Antibody Fv variants against a Thermoprotei DNA polymerase beta domain protein

The target was a DNA polymerase beta domain protein region from Thermoprotei.

Target sequence: MARLIREWRMWSRRVAEAAEKVLGECKVYVFGSVAEGRATGGSDVDILIVSKNTPSRARDRWELIARIEEEAGLPLFHPYQIHLVNNEEAKWYYKHIRKKIQINTSHQPQKA

Starting Fv, numbered sequentially along each chain: VH: QVQLQESGPGLVKPSQTLSLTCSFSGFSLSTGGREVGWIRQPSGKGLEWLAHIKSNDEKLYNPSLKSRLTISKDTSKNQVSLKITSVTAADTAVYFCAHRDRRRGSFDYWGQGTLVTVSS VL: DIQMTQSTSSLSASVGDRVTITCRASQSINVYLNWYQQKPGKAVKLLIYYTDILESGVPSRFSGSGSGTDYTLTISSLQQEDFATYFCQQSLLPPYTFGQGTKLEIK

Here is the predicted structure of the unmutated complex.
């Protein structure tokens, strides 16, 4: 658990790459205590994945999250909480998140 | 098998502090992704989420009651406690503790509840 | 705070009926919606999480649906043991608020 949190940049990048493989083009952010610089060894790592290919059915979203976790190589028990949303739903997160860090893949250079 | 049981004072006088304890078995708060929360139900009314505590000791409170609530855990005893200060008759309710799965965001196991009455 | 509204406080039905219970959020909750069942003298039971995923051991006659602000719980063929109070709860953002409940009564 603590090692998974300390290595959050590496794991978040693996999640972003997995999301791109499973969903195609998407935007991935880390938010919450990690992004705000107040994380401890017991903190969660909150990840927002935004994709136009996010299915409307909740069950289908749940299945895609599980595939992303598997593709990223996350163990069965891990501190990463993944939020999978479409572009309209993302507006709520953008409004309410205090700080977010966009996670770039090799195909999407960093934006400020 | 996951089980939770609430214990409390039954009767509390106005202005005093209400203290509740949740004792649980079948899981541990030392394991990530597990949380224990408190929900209350006034007689004939709906459910009100009060607070929950995560295995990493992170705490979340209902903002409407935040100044009066304190949640804590004793992982070695498998216990979670809730204190509510300055109680009034509006705090009369059945108090439940429940296990929360972080990934599902749901309270999947509940205690039977304990009635707390605030009366002179 | 996100308010959850169950517009029907009490609903009468007969065994065998198809029943729907509705729940509306004051803002989009992005399918973060749970359903619970409460019977007198019994612990509250989780039925459905994430809008439409049944908890283990919940009969297949229960189903959930919805998106955005509007959600439903459906019982396809009501059984005697299904007379209870049903609560929705949003799990997007604290406070994790519940609806007021819908009491399902025997007609």
């Amino acid at each position: 658990m603590a090692r998974l949190i300390r290595e959050w940049r590496m794991w978040s990048r693996r999640v972003a790459e997995a999301a791109e493989k499973v969903l195609g083009e998407c935007k991935v952010y880390v938010f919450g205590s990690v992004a705000e610089g107040r994380a401890t060894g017991g903190s969660d790592v909150d990840i927002l994945i935004v994709s136009k290919n996010t299915p409307s059915r909740a069950r289908d979203r749940w299945e895609l999250i599980a595939r992303i976790e598997e593709e990223a190589g996350l163990p069965l028990f891990h501190p990463y909480q993944i939020h999978l949303v479409n572009n309209e739903e993302a507006k709520w997160y953008y409004k309410h998140i205090r700080k977010k860090i966009q996670i770039n893949t090799s195909h999407q250079p960093q934006k400020a | 098998q996951v089980q939770l049981q609430e214990s409390g004072p039954g009767l509390v006088k106005p202005s005093q502090t209400l203290s509740l304890t949740c004792s649980f078995s079948g899981f541990s708060l030392s394991t990530g992704g597990r949380e224990v929360g408190w929900i209350r139900q006034p007689s004939g009314k709906g459910l009100e989420w009060l607070a929950h505590i995560k295995s990493n000791d992170e705490k979340l409170y209902n903002p409407s009651l935040k100044s009066r609530l304190t949640i804590s855990k004793d992982t070695s005893k498998n216990q979670v406690s809730l204190k509510i200060t300055s109680v009034t008759a509006a705090d009369t309710a059945v108090y439940f503790c429940a296990h929360r799965d972080r990934r599902r965001g749901s309270f999947d196991y509940w205690g039977q509840g304990t009635l707390v009455t605030v009366s002179s | 705070d996100i308010q959850m509204t169950q517009s029907t406080s009490s609903l009468s039905a007969s065994v065998g009926d198809r029943v729907t219970i509705t729940c509306r959020a004051s803002q989009s909750i992005n399918v973060y919606l749970n359903w619970y069942q409460q019977k007198p003298g019994k612990a509250v039971k989780l039925l459905i999480y994430y809008t439409d995923i049944l908890e283990s051991g919940v009969p297949s006659r229960f189903s959930g649906s919805g998106s955005g602000t509007d959600y439903t719980l459906t019982i396809s063929s009501l059984q005697q043991e299904d007379f209870a109070t049903y609560f929705c709860q949003q799990s997007l953002l604290p406070p994790y608020t519940f609806g007021q409940g819908t009491k399902l009564e025997i007609k």

All structures and effects below came from a predictive model and its assessment of the interface, not from measurement.

The first mutant was VL D52→K in CDR-L2. The aspartate lay against target A58 and R59 and made backbone-mediated hydrogen bonds with R59. According to the structural model, the replacement sharply decreased binding, so the starting Fv remained the working design. No reliable complex emerged, but a lysine beside target R59 would plausibly be repelled.

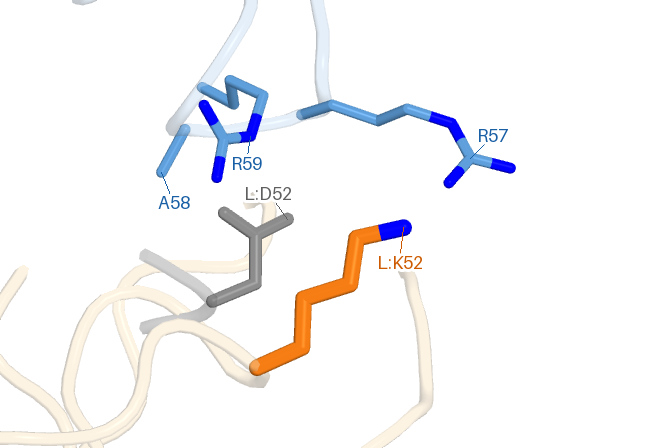
VL D52→K, with the old side chain in gray, the new one in orange, and target R57, A58 and R59 in blue. Each close-up shows one of several predicted models, with close polar atoms joined by dashes; the text follows the consensus of the predictions, so the two can differ.

Next came VH R104→L/VL I53→H. Both original residues touched target W62, and the isoleucine also reached target R59. Predicted affinity fell far below that of the working design. The mutant could not be placed with confidence. Disturbed packing around the tryptophan was a reasonable guess, though either replacement could have been responsible.

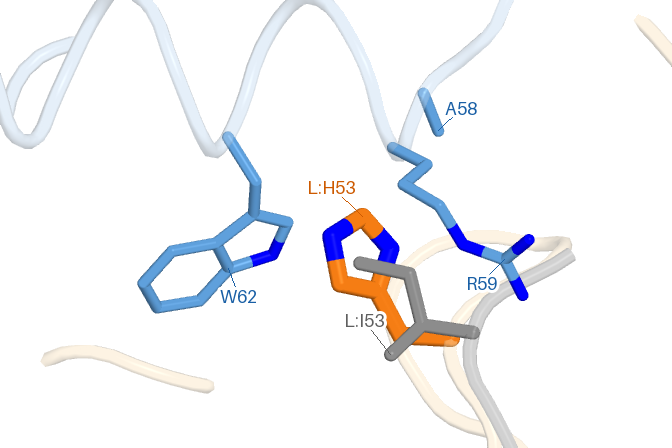
VL I53→H beside target A58, R59 and W62.

VH N56→S/VH R102→D changed an asparagine that hydrogen bonded to the backbone of target G42, and an arginine that formed salt bridges with target D44 and D46 and a hydrogen bond with Q81. Benchmarked against the working design, it ranked far lower for predicted binding. Its contacts were too uncertain to read. Placing a carboxylate near two target aspartates was probably unfavorable, although the serine's share was unknown.

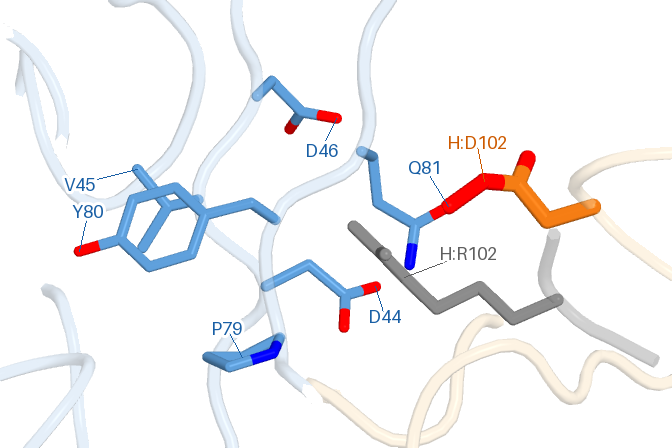
VH R102→D with target residues including D44, D46 and Q81.

In VL Q27→I/VL Y49→M, the glutamine had only grazed target W92 and H96, while the framework tyrosine had rested on target W62. The computed effect on binding was strongly negative. There was no dependable pose to inspect. The tyrosine had more contact to lose, but this pair alone could not assign the cause.

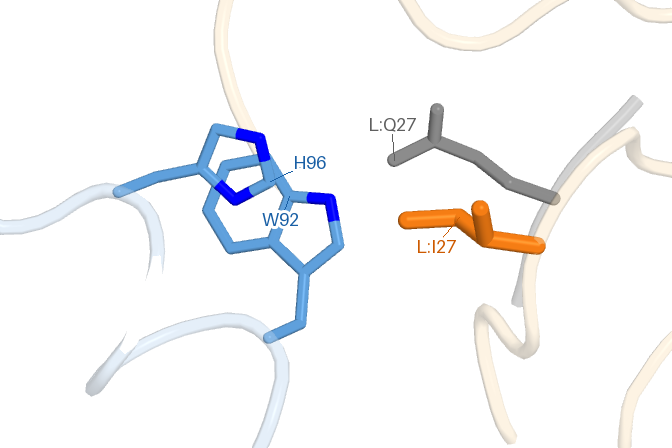
VL Q27→I near target W92 and H96.

VH R104→K/VL Y50→L altered two neighbors of target W62, of which the CDR-L2 tyrosine also covered target A58 and R61. The model predicted a large decrease in binding and gave no trustworthy arrangement of the complex. Lysine kept the positive charge, whereas leucine may have been unable to span three helical residues as a broad aromatic ring could.

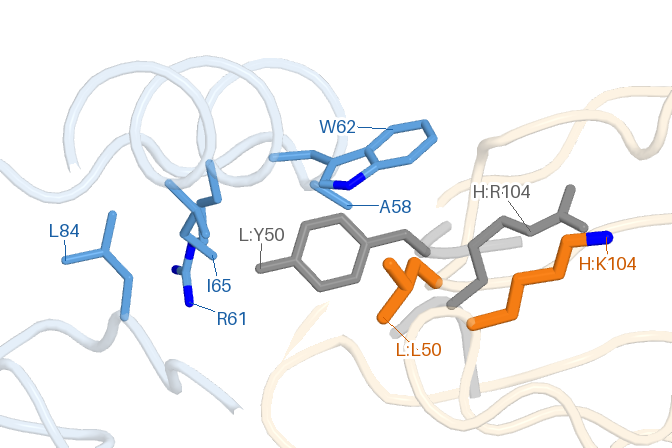
VH R104→K/VL Y50→L with target A58, R61, W62, I65 and L84.

VH N56→D/VL D52→W replaced the asparagine on target G42 and the aspartate on target A58 and R59. Expected affinity dropped steeply relative to the working design. The new contacts could not be established. A bulky indole may have fitted poorly where the small aspartate approached the target backbone, but the two replacements were not separated.

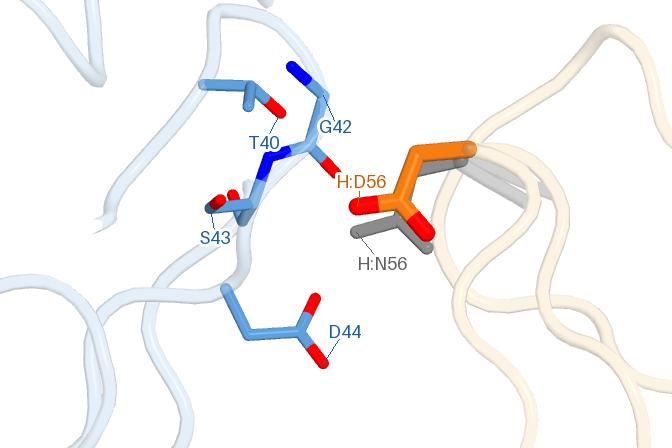
VH N56→D laid onto the earlier design's pose, with target T40, G42, S43 and D44.

VL L93→F changed a CDR-L3 leucine that leaned on target W92. It ranked above the working design for predicted binding and was carried forward. The phenylalanine still met W92, and VL Q27 now settled against that tryptophan too, while VH R102 lost a hydrogen bond to target Q81. The gain may have reflected a small adjustment of the surrounding loops as much as the ring itself.

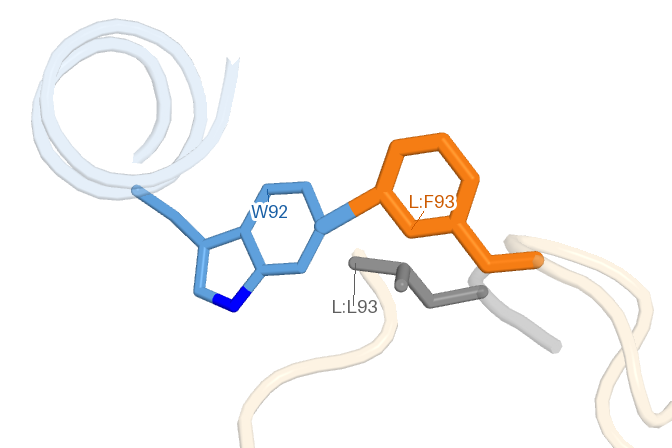
VL L93→F next to target W92.

VL Y49→M was then tried alone, replacing the framework tyrosine on target W62. Its modelled effect on binding was strongly negative, and it was dropped. No credible complex was obtained. Flexible methionine presumably could not reproduce the contact between two aromatic rings, and this replacement could have been enough to explain the earlier result with VL Q27→I.

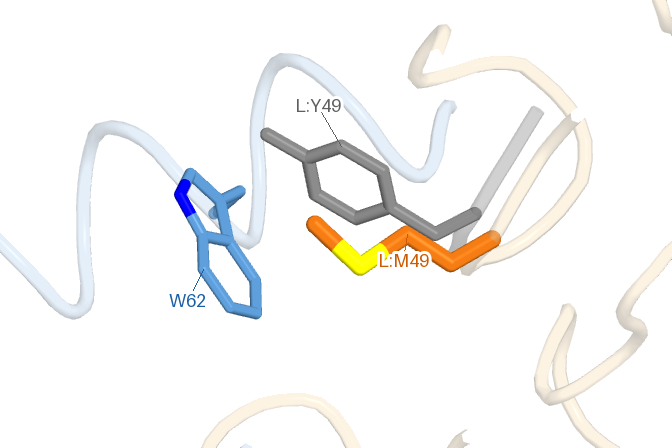
VL Y49→M next to target W62.

VH E58→T/VL L54→F involved a glutamate that only brushed target S43 and a leucine with no consistent target contact. According to the model, binding decreased greatly. The pose was uncertain, and the sparse original contacts did not explain so large a loss.

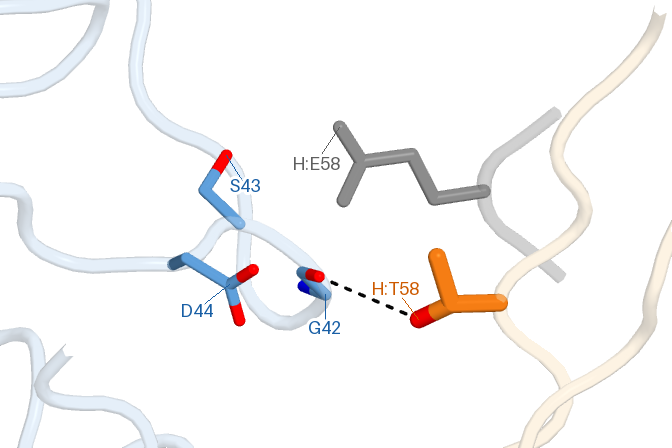
VH E58→T near target G42, S43 and D44.

VH R103→K/VL F93→G replaced a CDR-H3 arginine that lay on target W62 and paired with target E69, along with the phenylalanine on target W92. Predicted affinity rose greatly, and this became the working design. The lysine kept both contacts and added a backbone hydrogen bond to target Q81, while VL V31 gained contact with target R61. The glycine hardly reached W92, and VL Q27 no longer packed there. Lysine may have let CDR-H3 sit better, or glycine may have relaxed CDR-L3, but neither was tested alone.

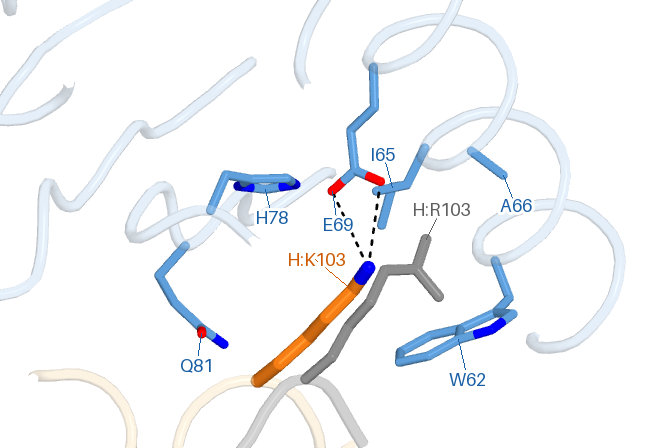
VH R103→K with target residues including W62, E69 and Q81.

VH N56→D/VL N30→I followed. By then VH N56 touched target G42 and hydrogen bonded to target S43, and VL N30 lay against target E89. Compared with the working design, the mutant ranked higher for predicted binding, and both replacements were kept. The aspartate hydrogen bonded to and packed against S43, and the isoleucine reached target V85 as well as E89. VH R102 lost a backbone hydrogen bond to target Q81. Added nonpolar contact with the valine was a plausible contributor. Since VH D56 was acceptable here, VL D52→W became the likelier cause of that earlier pair's loss.

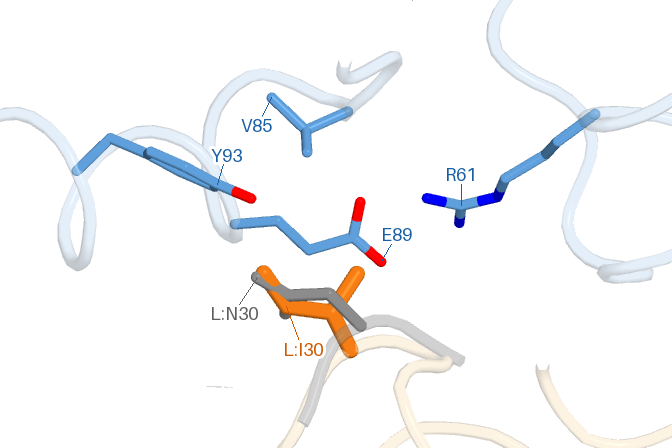
VL N30→I among target R61, V85, E89 and Y93.

In VH G32→S/VH R102→N, the glycine had skimmed target G42 and D44, and the arginine had bridged target D44 and D46 while resting on Q81. The computed effect on binding was about neutral, so the working design stayed. Both new residues hydrogen bonded to D44, the serine also bonded to the backbone of target S43, and VH S55 gained a bond to the backbone of target G42. These hydrogen bonds may have offset the lost salt bridges.

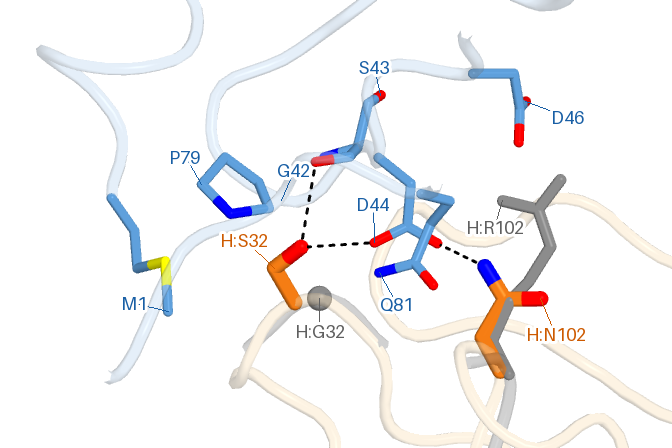
VH G32→S/VH R102→N with target residues including G42, S43, D44, D46 and Q81.

VH R104→K, on its own, exchanged the arginine lying against target W62. The model left binding essentially unaffected, and the arginine was retained. The lysine made only glancing contact with W62, so close packing at this position appeared dispensable. That pointed to VL Y50→L as the costly half of the earlier pair, although the background had since changed.

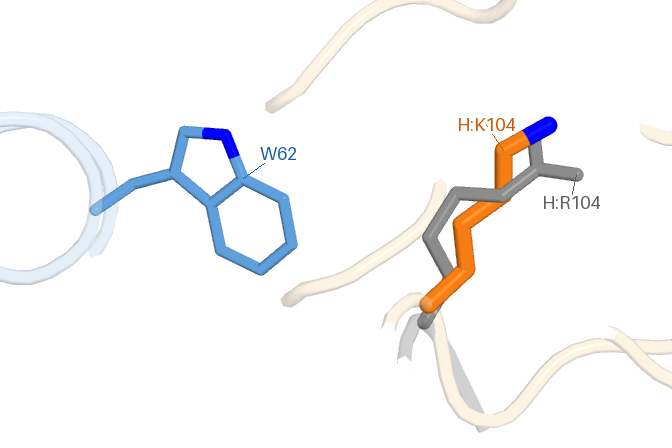
VH R104→K beside target W62.

VL Y32→H/VL L92→S replaced a tyrosine hydrogen bonded to target H83 and Y93 and a leucine nestled against target W92. Modelled affinity fell far below that of the working design, and neither replacement was kept. The histidine scarcely reached Y93, and the serine only grazed W92. The shorter side chains probably gave up both hydrogen bonding and nonpolar burial, in unknown proportions.

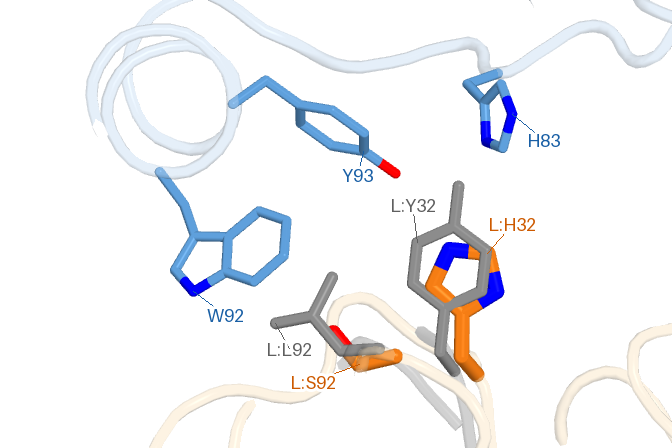
VL Y32→H/VL L92→S with target H83, W92 and Y93.

VH T31→N changed a CDR-H1 threonine in marginal contact with target G42. It ranked about level with the working design for predicted binding and was not adopted. The asparagine had no lasting target contact, consistent with a peripheral position that contributed little.

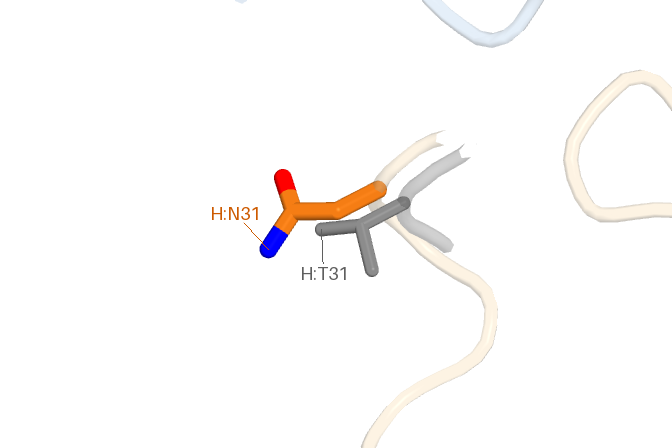
VH T31→N, with no target residue close enough to be drawn.

The best design overall carried VH N56→D/VH R103→K/VL N30→I/VL L93→G. It ranked far above the start for predicted binding, with a confidently modelled interface.

Its sequence: VH: QVQLQESGPGLVKPSQTLSLTCSFSGFSLSTGGREVGWIRQPSGKGLEWLAHIKSDDEKLYNPSLKSRLTISKDTSKNQVSLKITSVTAADTAVYFCAHRDRKRGSFDYWGQGTLVTVSS VL: DIQMTQSTSSLSASVGDRVTITCRASQSIIVYLNWYQQKPGKAVKLLIYYTDILESGVPSRFSGSGSGTDYTLTISSLQQEDFATYFCQQSLGPPYTFGQGTKLEIK

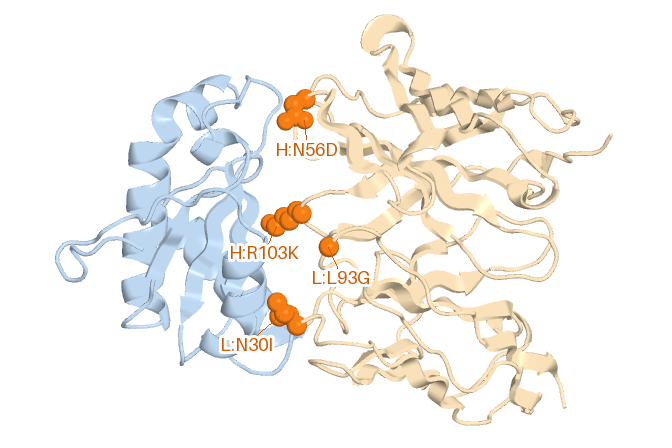
The whole final complex, with the target in pale blue, the binder in pale orange, and side chains that differ from the start as orange spheres.

Taken together, the predictions favored aromatic and nonpolar cover for the target helix bearing A58, R59, R61 and W62. That came chiefly from VL Y49 and Y50, supported by VL V31 and I53, with a small acidic residue at VL 52 beside target R59. Around target H83, V85, E89, W92 and Y93, they favored nonpolar side chains at VL 30 and 92 and a hydrogen-bonding tyrosine at VL 32, although that evidence came from paired replacements. VL 93 did not need a large side chain in the best design.

On VH, the preferred arrangement had a lysine at 103 between target W62 and E69, a hydrogen-bond partner for target S43 at 56, and a glutamate at 58 paired with target R38. The target's acidic D44 and D46 patch suited VH R102, or about equally the neutral donors VH N102 and S32 together, and VH 104 accepted either arginine or lysine. The predictions argued most directly against lysine at VL 52 and methionine at VL 49. Less directly, they discouraged bulk at VL 52, negative charge at VH 102, loss of the ring at VL 50, and shortening VL 32 and 92 together.